# Fitting a minibinder to a Weissella transcriptional activator

The target is a Weissella protein annotated as an Rgg/GadR/MutR family transcriptional activator, possibly just one domain of it: MSLIDRDRINAIRQANDIPVRELANIGISRNRYYRYLNDENDLPAEGFISLMSHLLLTGNEVNTELVNALDTVEGLINALQEADKSHDASKIKDISRRGYHLFRNTMARGYLRVASLADVLHAQIIPNEHSQIAKKILIDSFEAVAIWREMDVALLAPVITDLPIQKAADYLTVIWAKKWSHHTMEIVNTMSAQFLVMLLNEPSRPQEIFEEVAAWMIEQPRDAMGFAWWSNLVEQLVNQNWDAAHEAVMMAKQLQMQNMFEYGDTLATVWQKKI

The starting design is a minibinder of 94 residues: KRRSRREIEEDEELLDEIYKYLEKIARSGKNSKDVIEKLEELKKKVKKRIEDREKDESDDDSDDEEEEDIYFMLLAAPELLENQIKKAKKKLKK

Structure prediction before any mutation:
């Protein structure tokens, strides 16, 4: 079964009034195109990219319009984040099983990493003695990362507080030194907030690490509302402006920015209590 | 059936053996040729067990979700054991 919805490609071409003969301009003959639609051949990678460019499809639209999201590592991670937020143990387990099926069928380690993360998160709700294997696989995978990519950050965030403090700090140092998409930067902010909460609860708080992470959050570019909001919140907390900090948290709630509210409220509450 | 239940128990026993050994070497901090040899032995056991289970997949039974979960842990265990072997070898050279 083809990963790509080829009937959908044809529907998009038709909706844009693009005749099949026009695809010859990008190296796709009429006969090759129809054989492709009938699953009789495949397009080379460059031919597929040219077709998507001709149809003005972005990479995100390919993933959402032409591919079942639950067959991709990114889609599984997104589904897992939503299931974890709602504490839906059954859905988390379903994602784990789907990841293992895809790993068995492809041997692509990205699916193993997602399945392992799902097992770790599931065990936080319904303890399972075998989840320690998954946890070791997941943690070992971060040690092998030479160049951090957006999905590495997404896989790290739910387990950042499970790492030894210095190791987590070293990863955050590399992560904050890079530029990310807006979506990933939201993850970086919430992950950093969770890490600060953990440090505030440590009996012998590693003060240098704490101050460093707080400084990164304050000094981040404020070129989006969410980033400005995080920067302002942490700045108010450092300055012990408690009323201003809690007002910012309540504004996030009123604007229905649920993640900012939940993580920000926890951070502000714990910070005020422990300082 | 009865054979399937016995296979599940054998899979769980092998996973327990791996888990307990990894806990043992983590707690003790020991790193020696004996540790590497045991990890290689466990890896071979797991790979053989997976191979045996793959031969039995021709049955058209609807899979029990718990049985499948245990099998997926076996499928993942070679990666875990290989990572531990690499770490043990690196430390032994020091």
């Amino acid at each position: 079964m083809s990963l790509i919805d080829r009937d959908r490609i044809n529907a998009i071409r038709q909706a844009n009034d693009i005749p099949v003969r026009e695809l010859a301009n990008i190296g796709i003959s009429r006969n090759r195109y129809y054989r492709y639609l009938n699953d009789e051949n495949d397009l080379p990678a460059e031919g597929f990219i040219s077709l998507m460019s001709h149809l003005l499809l972005t990479g995100n639209e390919v993933n959402t319009e032409l591919v079942n999201a639950l067959d991709t590592v990114e889609g599984l991670i997104n589904a897992l984040q939503e299931a974890d937020k709602s504490h839906d143990a059954s859905k988390i387990k379903d994602i784990s099983r789907r990841g293992y099926h895809l790993f068995r069928n492809t041997m692509a380690r990205g699916y193993l990493r997602v399945a392992s993360l799902a097992d770790v998160l599931h065990a936080q709700i319904i303890p399972n003695e075998h989840s320690q294997i998954a946890k070791k696989i997941l943690i070992d995978s971060f040690e092998a990362v030479a160049i951090w990519r957006e999905m590495d950050v997404a896989l790290l965030a739910p387990v950042i507080t499970d790492l030894p403090i210095q190791k987590a700090a070293d990863y955050l140092t590399v992560i904050w030194a890079k530029k990310w998409s807006h979506h990933t930067m939201e993850i970086v902010n919430t992950m950093s907030a969770q890490f600060l909460v953990m440090l505030l609860n440590e009996p012998s708080r590693p003060q240098e690490i704490f101050e460093e992470v707080a400084a990164w959050m304050i000094e981040q570019p404020r070129d989006a509302m969410g980033f400005a909001w995080w920067s302002n919140l942490v700045e108010q907390l450092v300055n012990q402006n408690w009323d201003a900090a809690h007002e910012a948290v309540m504004m996030a709630k009123q604007l229905q920015m649920q993640n900012m509210f939940e993580y920000g409220d926890t951070l502000a509450t714990v910070w005020q209590k422990k300082i | 059936k009865r054979r399937s239940r016995r296979e599940i128990e054998e899979d769980e026993e092998l996973l327990d053996e791996i888990y307990k050994y990894l806990e043992k070497i983590a707690r003790s901090g020991k790193n020696s040729k004996d540790v590497i040899e045991k990890l290689e032995e466990l890896k071979k056991k797991v790979k053989k067990r997976i191979e045996d289970r793959e031969k039995d997949e021709s049955d058209d039974d609807s899979d029990d979700e718990e049985e499948e979960d245990i099998y997926f842990m076996l499928l993942a265990a070679p990666e875990l054991l290989e990572n531990q072997i690499k770490k043990a070898k690196k430390k032994l050279k020091k």

The site is largely helical. On the target, Tyr100, Phe103, Leu112, Ile133 and Ile137 offer aromatic and aliphatic surface, bordered by basic Arg97, Arg104, Arg109 and Lys136 and acidic Glu129, Asp140 and Glu143. The binder lays helix 3 along this surface, while helix 1 approaches the target near Glu129 and Gln132.

All structures here are computed, and whether a change strengthens, weakens or preserves binding is likewise calculated, not measured. Each variant is compared with the parent sequence, meaning the best design so far. Replacements are always in the binder.

## Helix 3 beside Arg97 and His101

The F72I and N83S variant is predicted to bind the target less well than the parent sequence. In the parent, binder Phe72 rests against target Arg97, Tyr100 and His101, and binder Asn83 against target Asp140. Isoleucine lacks the flat ring suited to those neighbors, and serine has less reach than asparagine. Either loss could matter, but the variant cannot be placed reliably, so its contacts are unknown. The parent stays.

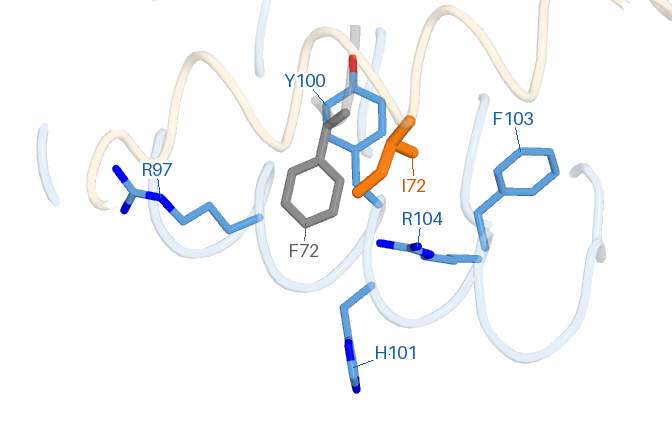
F72I near target Arg97, Tyr100 and His101, with the old side chain in gray, the new one in orange and target residues in blue. In every panel, a dashed line is a polar contact in that particular model; the text counts only contacts that most of the models share.

With E57P and E68R, the design is predicted to underperform the parent sequence by a wide margin. Binder Glu57 lies in a loop without steady target contact, while Glu68 hydrogen-bonds to target His101. Proline restricts the backbone, and arginine brings positive charge near target Arg97. Both are plausible liabilities, though no dependable model of the complex emerges to test them. Neither is kept.

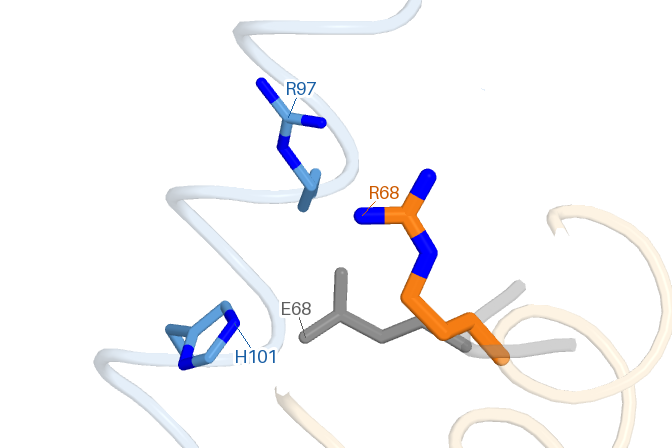
E68R beside target Arg97 and His101.

## Around Phe103 and Arg104

The predicted affinity conferred by Y19N and L75I exceeds that of the parent sequence. On helix 1, binder Tyr19 packs against and hydrogen-bonds to target Gln132, whereas the smaller Asn19 meets target Ile133. Binder Ile75 keeps leucine's contacts with target Phe103 and Arg104, and binder Glu68 loses its hydrogen bond to target His101. The contacts do not clearly explain the gain, although a smaller residue at 19 might let helix 1 settle differently. Both replacements enter the parent sequence.

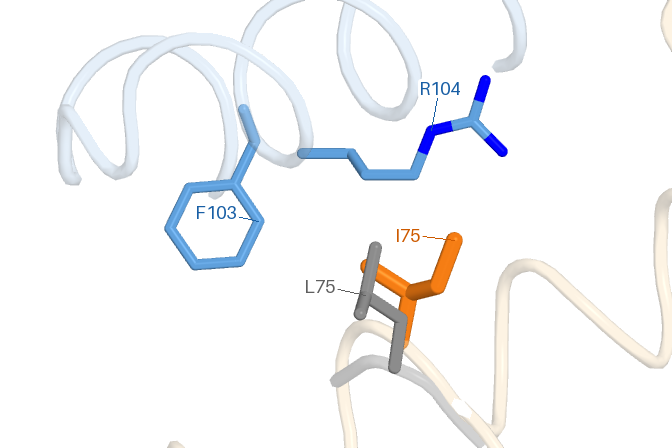
L75I next to target Phe103 and Arg104.

The Y71W and A76N variant is expected to bind far more weakly. In the parent, binder Tyr71 grazes target Arg104, and binder Ala76 lightly touches target Tyr100, Leu112 and Ile137. Asparagine may be too large and polar for that hydrophobic spot, or tryptophan may crowd its surroundings. The variant's placement is too uncertain to say, and it is dropped.

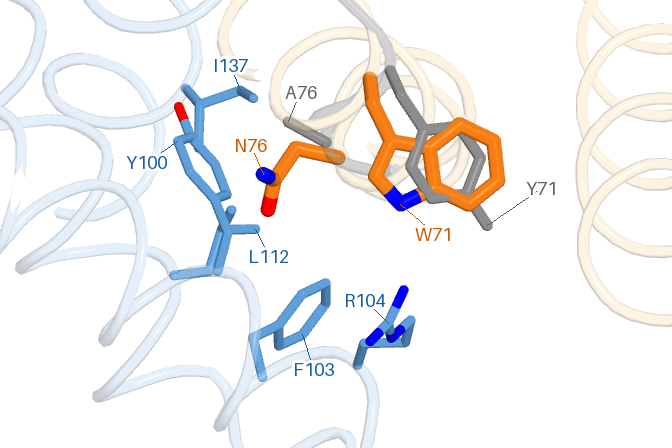
A76N and Y71W, with the variant laid onto the earlier design's pose, among target Tyr100, Phe103, Arg104, Leu112 and Ile137.

Set against the parent sequence, E65R with I75M is expected to roughly match it. Binder Glu65 only brushes target Arg97, while Arg65 packs against it at the price of adjacent positive charges. Binder Met75 remains hydrophobic but trades target Phe103 for Tyr100, still touching Arg104. Elsewhere, binder Glu12 gains contact with target His130 and binder Asn19 hydrogen-bonds to target Lys136, while binder Asn83 leaves target Asp140. Gains and losses may cancel, and the parent is retained.

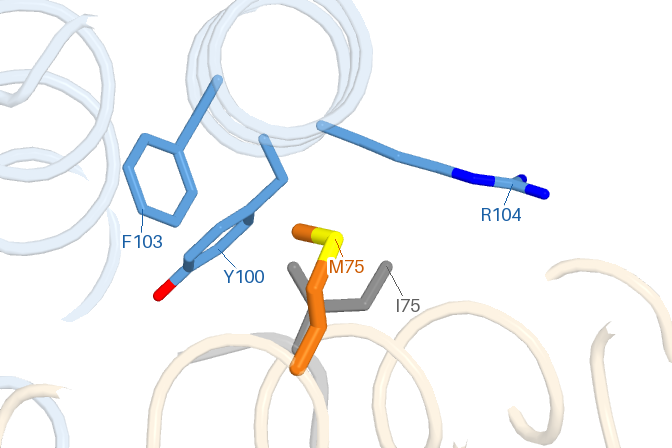
I75M among target Tyr100, Phe103 and Arg104.

## Helix 1 over His130 and Ile133

The computed affinity with L15S and D16L trails that of the parent sequence. Binder Leu15 covers target His130 and Ile133, but Ser15 offers only a hydrogen bond to His130. Binder Leu16 reaches target Glu129 and His130, where Asp16 has no steady contact, and binder Glu12 also gains His130. On helix 3, Met73 and Asn83 lose target Tyr100 and Asp140, respectively. The new contacts may be poor compensation for hydrophobic packing at 15. The variant is discarded.

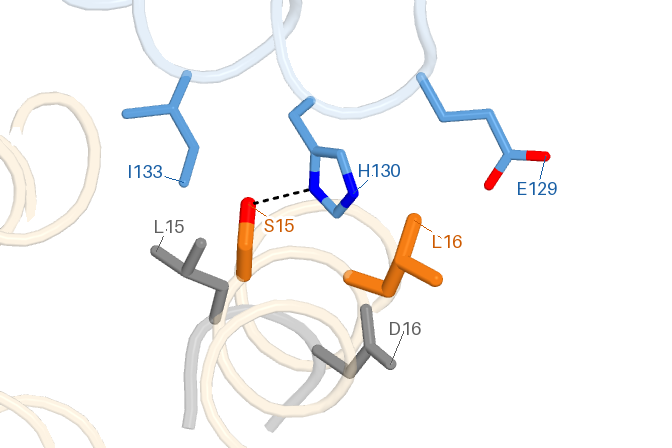
L15S and D16L facing target Glu129, His130 and Ile133.

The L15M and E54Q variant is predicted to bind less well than the parent. Binder Met15 keeps target Ile133 but loses His130. On helix 2, Gln54 gives up glutamate's faint contact with target Arg104, along with its complementary charge, and binder Met73 again loses target Tyr100. Leucine's shape may matter as well as its hydrophobicity, but E54Q could share the blame. The parent is unchanged.

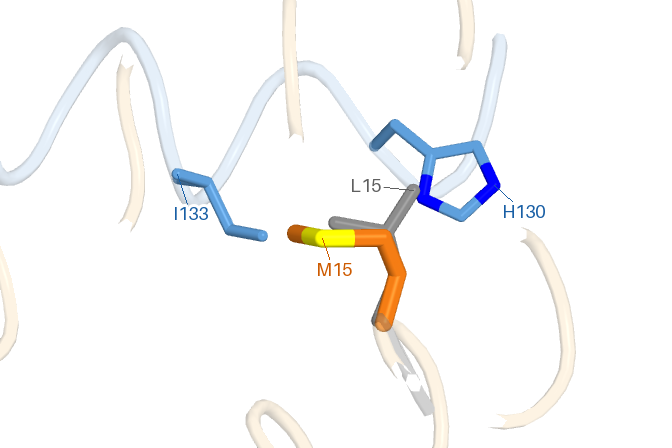
L15M beside target His130 and Ile133.

Together, E12N and L22N are predicted to outperform the parent sequence. Binder Asn12 skims target His130, as glutamate does. Binder Asn22 just reaches target Lys136, where leucine has no lasting contact. Binder Lys86 is no longer close to target Arg109, which may relieve repulsion, though these small changes explain little with certainty. Binder Met73 loses target Tyr100 here too, so that contact seems dispensable. Both replacements are carried forward.

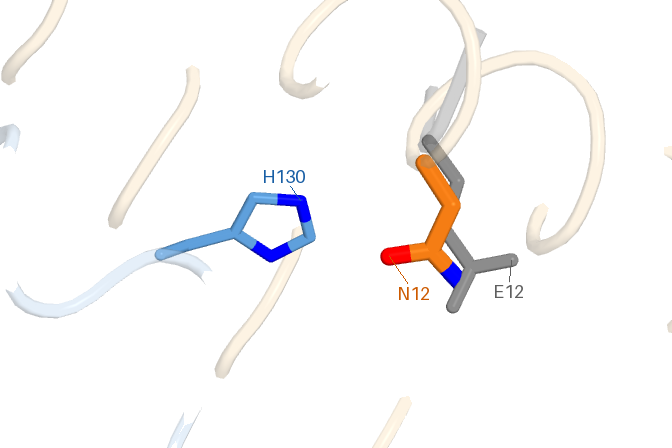
E12N near target His130.

## The Lys93 and Arg97 edge

The modelled affinity with F72Y and A88V about equals that of the parent sequence. Binder Tyr72 preserves phenylalanine's packing against target Arg97, Tyr100 and His101, and neither alanine nor valine at binder position 88 steadily touches the target. Read alongside the F72I variant, this suggests that a ring suits position 72 and that a hydroxyl is tolerated. The parent keeps its place.

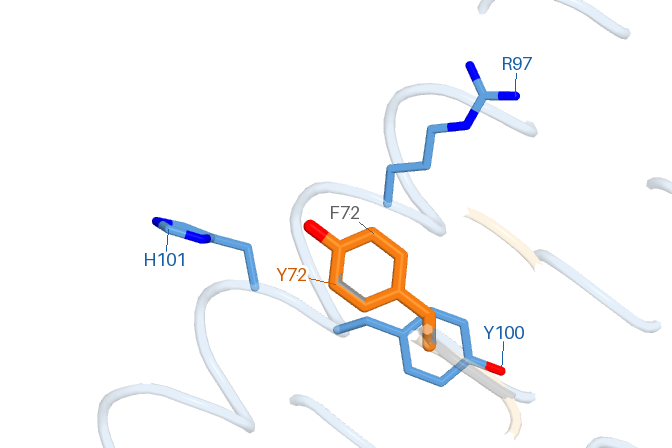
F72Y against target Arg97, Tyr100 and His101.

The E68S and D69E variant is computed to bind the target more weakly. Binder Ser68 loses glutamate's light contact with target Arg97. Binder Asp69 forms a salt bridge with that arginine, but the longer Glu69 pairs with target Lys93 instead. Although binder Met73 regains target Tyr100, withdrawing acidic partners from Arg97 may be the greater cost. Even a replacement that preserves charge can change partners. Neither is adopted.

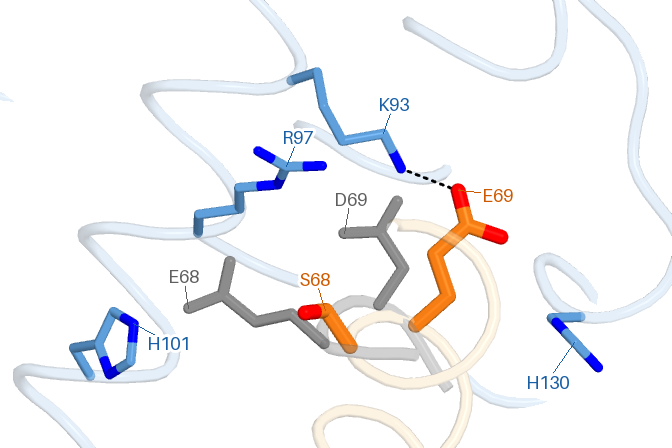
D69E and E68S near target Lys93, Arg97, His101 and His130.

## Helices 1 and 3 along the site

Relative to the parent sequence, D16S with A26E is predicted to perform better. In this parent, binder Asp16 sits near the similarly charged target Glu129, whereas neutral Ser16 just brushes His130. Binder Ala26 has no steady partner, but Glu26 forms a salt bridge with target Lys136. Binder Glu79 also gains packing against target Ile137. Removing a repulsion and adding an attraction could both help, though their shares cannot be separated. This variant becomes the parent sequence.

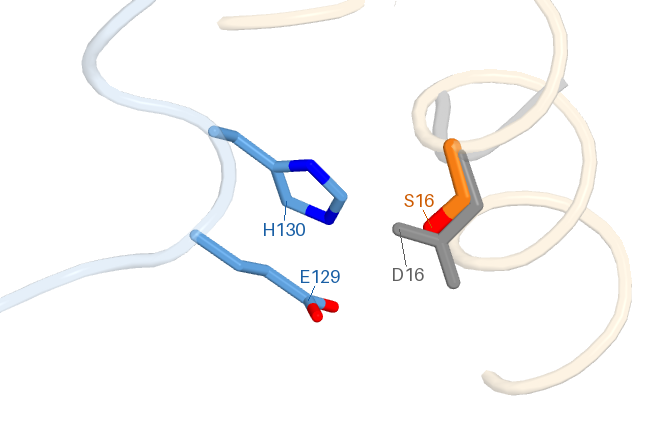
D16S beside target Glu129 and His130.

The expected affinity conferred by L15I and E79N falls below that of the parent sequence. Binder Ile15 holds target Ile133 but lets go of His130. Binder Glu79 lies along target Arg109, Leu112 and Ile137 and forms a salt bridge with the arginine, while the shorter, neutral Asn79 keeps only Leu112. Binder Met73 regains target Tyr100. Glutamate's length and charge both appear useful, although L15I may contribute to the decline. The pair is set aside.

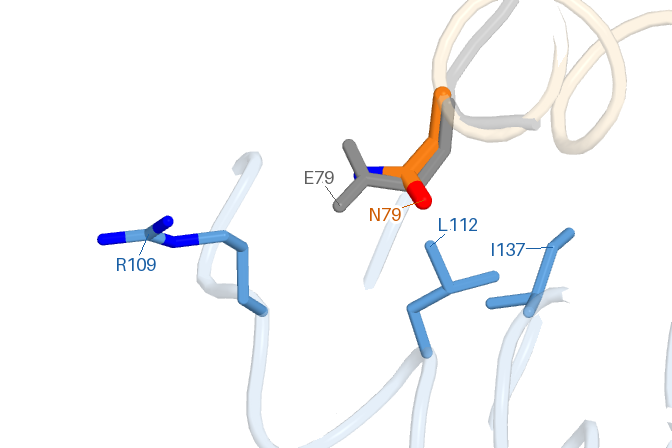
E79N among target Arg109, Leu112 and Ile137.

The D69W and Y71Q variant is predicted to bind much less well. Binder Asp69 touches target Lys93 and pairs with Arg97, but bulky Trp69 lies against target Asp119 and Asn128 instead. Binder Gln71 only grazes target Arg104, on which tyrosine rests. Binder Glu65 also loses its packing and salt bridge with target Arg97, and binder Glu79 loses target Ile137. The disruption around Arg97 is a likely cause, with the lost ring possibly adding to it. The parent stands.

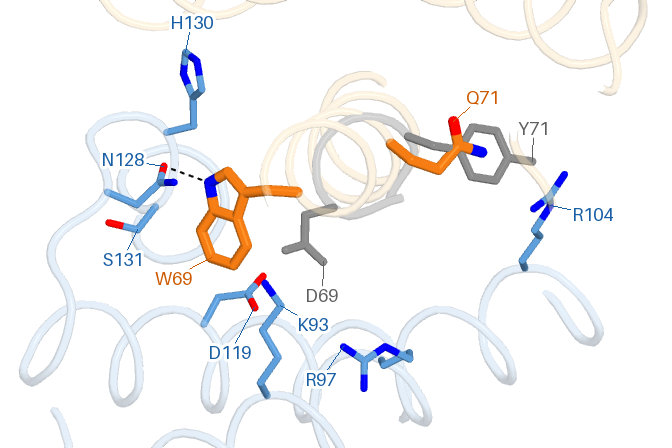
D69W and Y71Q with target Lys93, Arg97, Arg104, Asp119 and Asn128.

Combining L15I and I75Q is predicted to leave the design far behind the parent sequence. This time binder Ile15 keeps target His130 and loses Ile133. Polar Gln75 leaves target Phe103 for Arg104, while binder Glu79 loses target Ile137 and binder Met73 regains target Tyr100. The Met75 variant also leaves Phe103 without an overall penalty, so polarity at 75 may matter more than that particular contact. L15I remains a possible contributor, and neither replacement is kept.

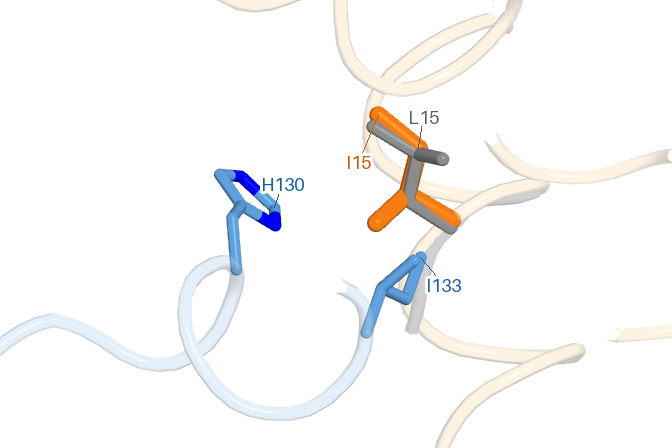
L15I facing target His130 and Ile133.

## The whole interface

The best design carries E12N, D16S, Y19N, L22N, A26E and L75I: KRRSRREIEEDNELLSEINKYNEKIERSGKNSKDVIEKLEELKKKVKKRIEDREKDESDDDSDDEEEEDIYFMLIAAPELLENQIKKAKKKLKK

It is predicted to bind far better than the starting design, and its interface is modelled with confidence. In that model, binder Asn12 hydrogen-bonds to target His130, binder Asn19 hydrogen-bonds to the backbone of target Glu129, and binder Glu68 forms a salt bridge with target Arg97.

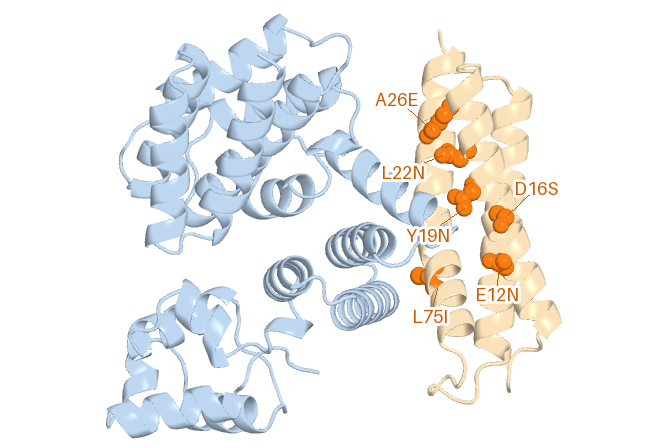
The final complex, with the target in pale blue, the binder in pale orange and side chains that differ from the start as orange spheres.

Because replacements come in pairs, preferences at single positions remain inferences. On helix 3, the predictions favor an aromatic ring at 72 against target Arg97 and Tyr100, tyrosine at 71 against Arg104, a nonpolar residue at 75 near Phe103, and small alanine at 76. Binder Met73 and Leu80, never varied, supply further packing around target Ile133. The favored charges are Asp69 and its acidic neighbors facing target Arg97, and Glu79 reaching target Arg109. Binder Lys87, also untested, pairs with target Asp140 and Glu143.

On helix 1, the predictions favor leucine at 15, spanning target His130 and Ile133, with small, neutral polar residues at 12, 16, 19 and 22 and glutamate at 26 for target Lys136. They disfavor negative charge beside target Glu129, polar residues at binder positions 15, 75 and 76, a shorter, uncharged side chain at 79, and changes at 68 or 69 that take acidic partners away from target Arg97.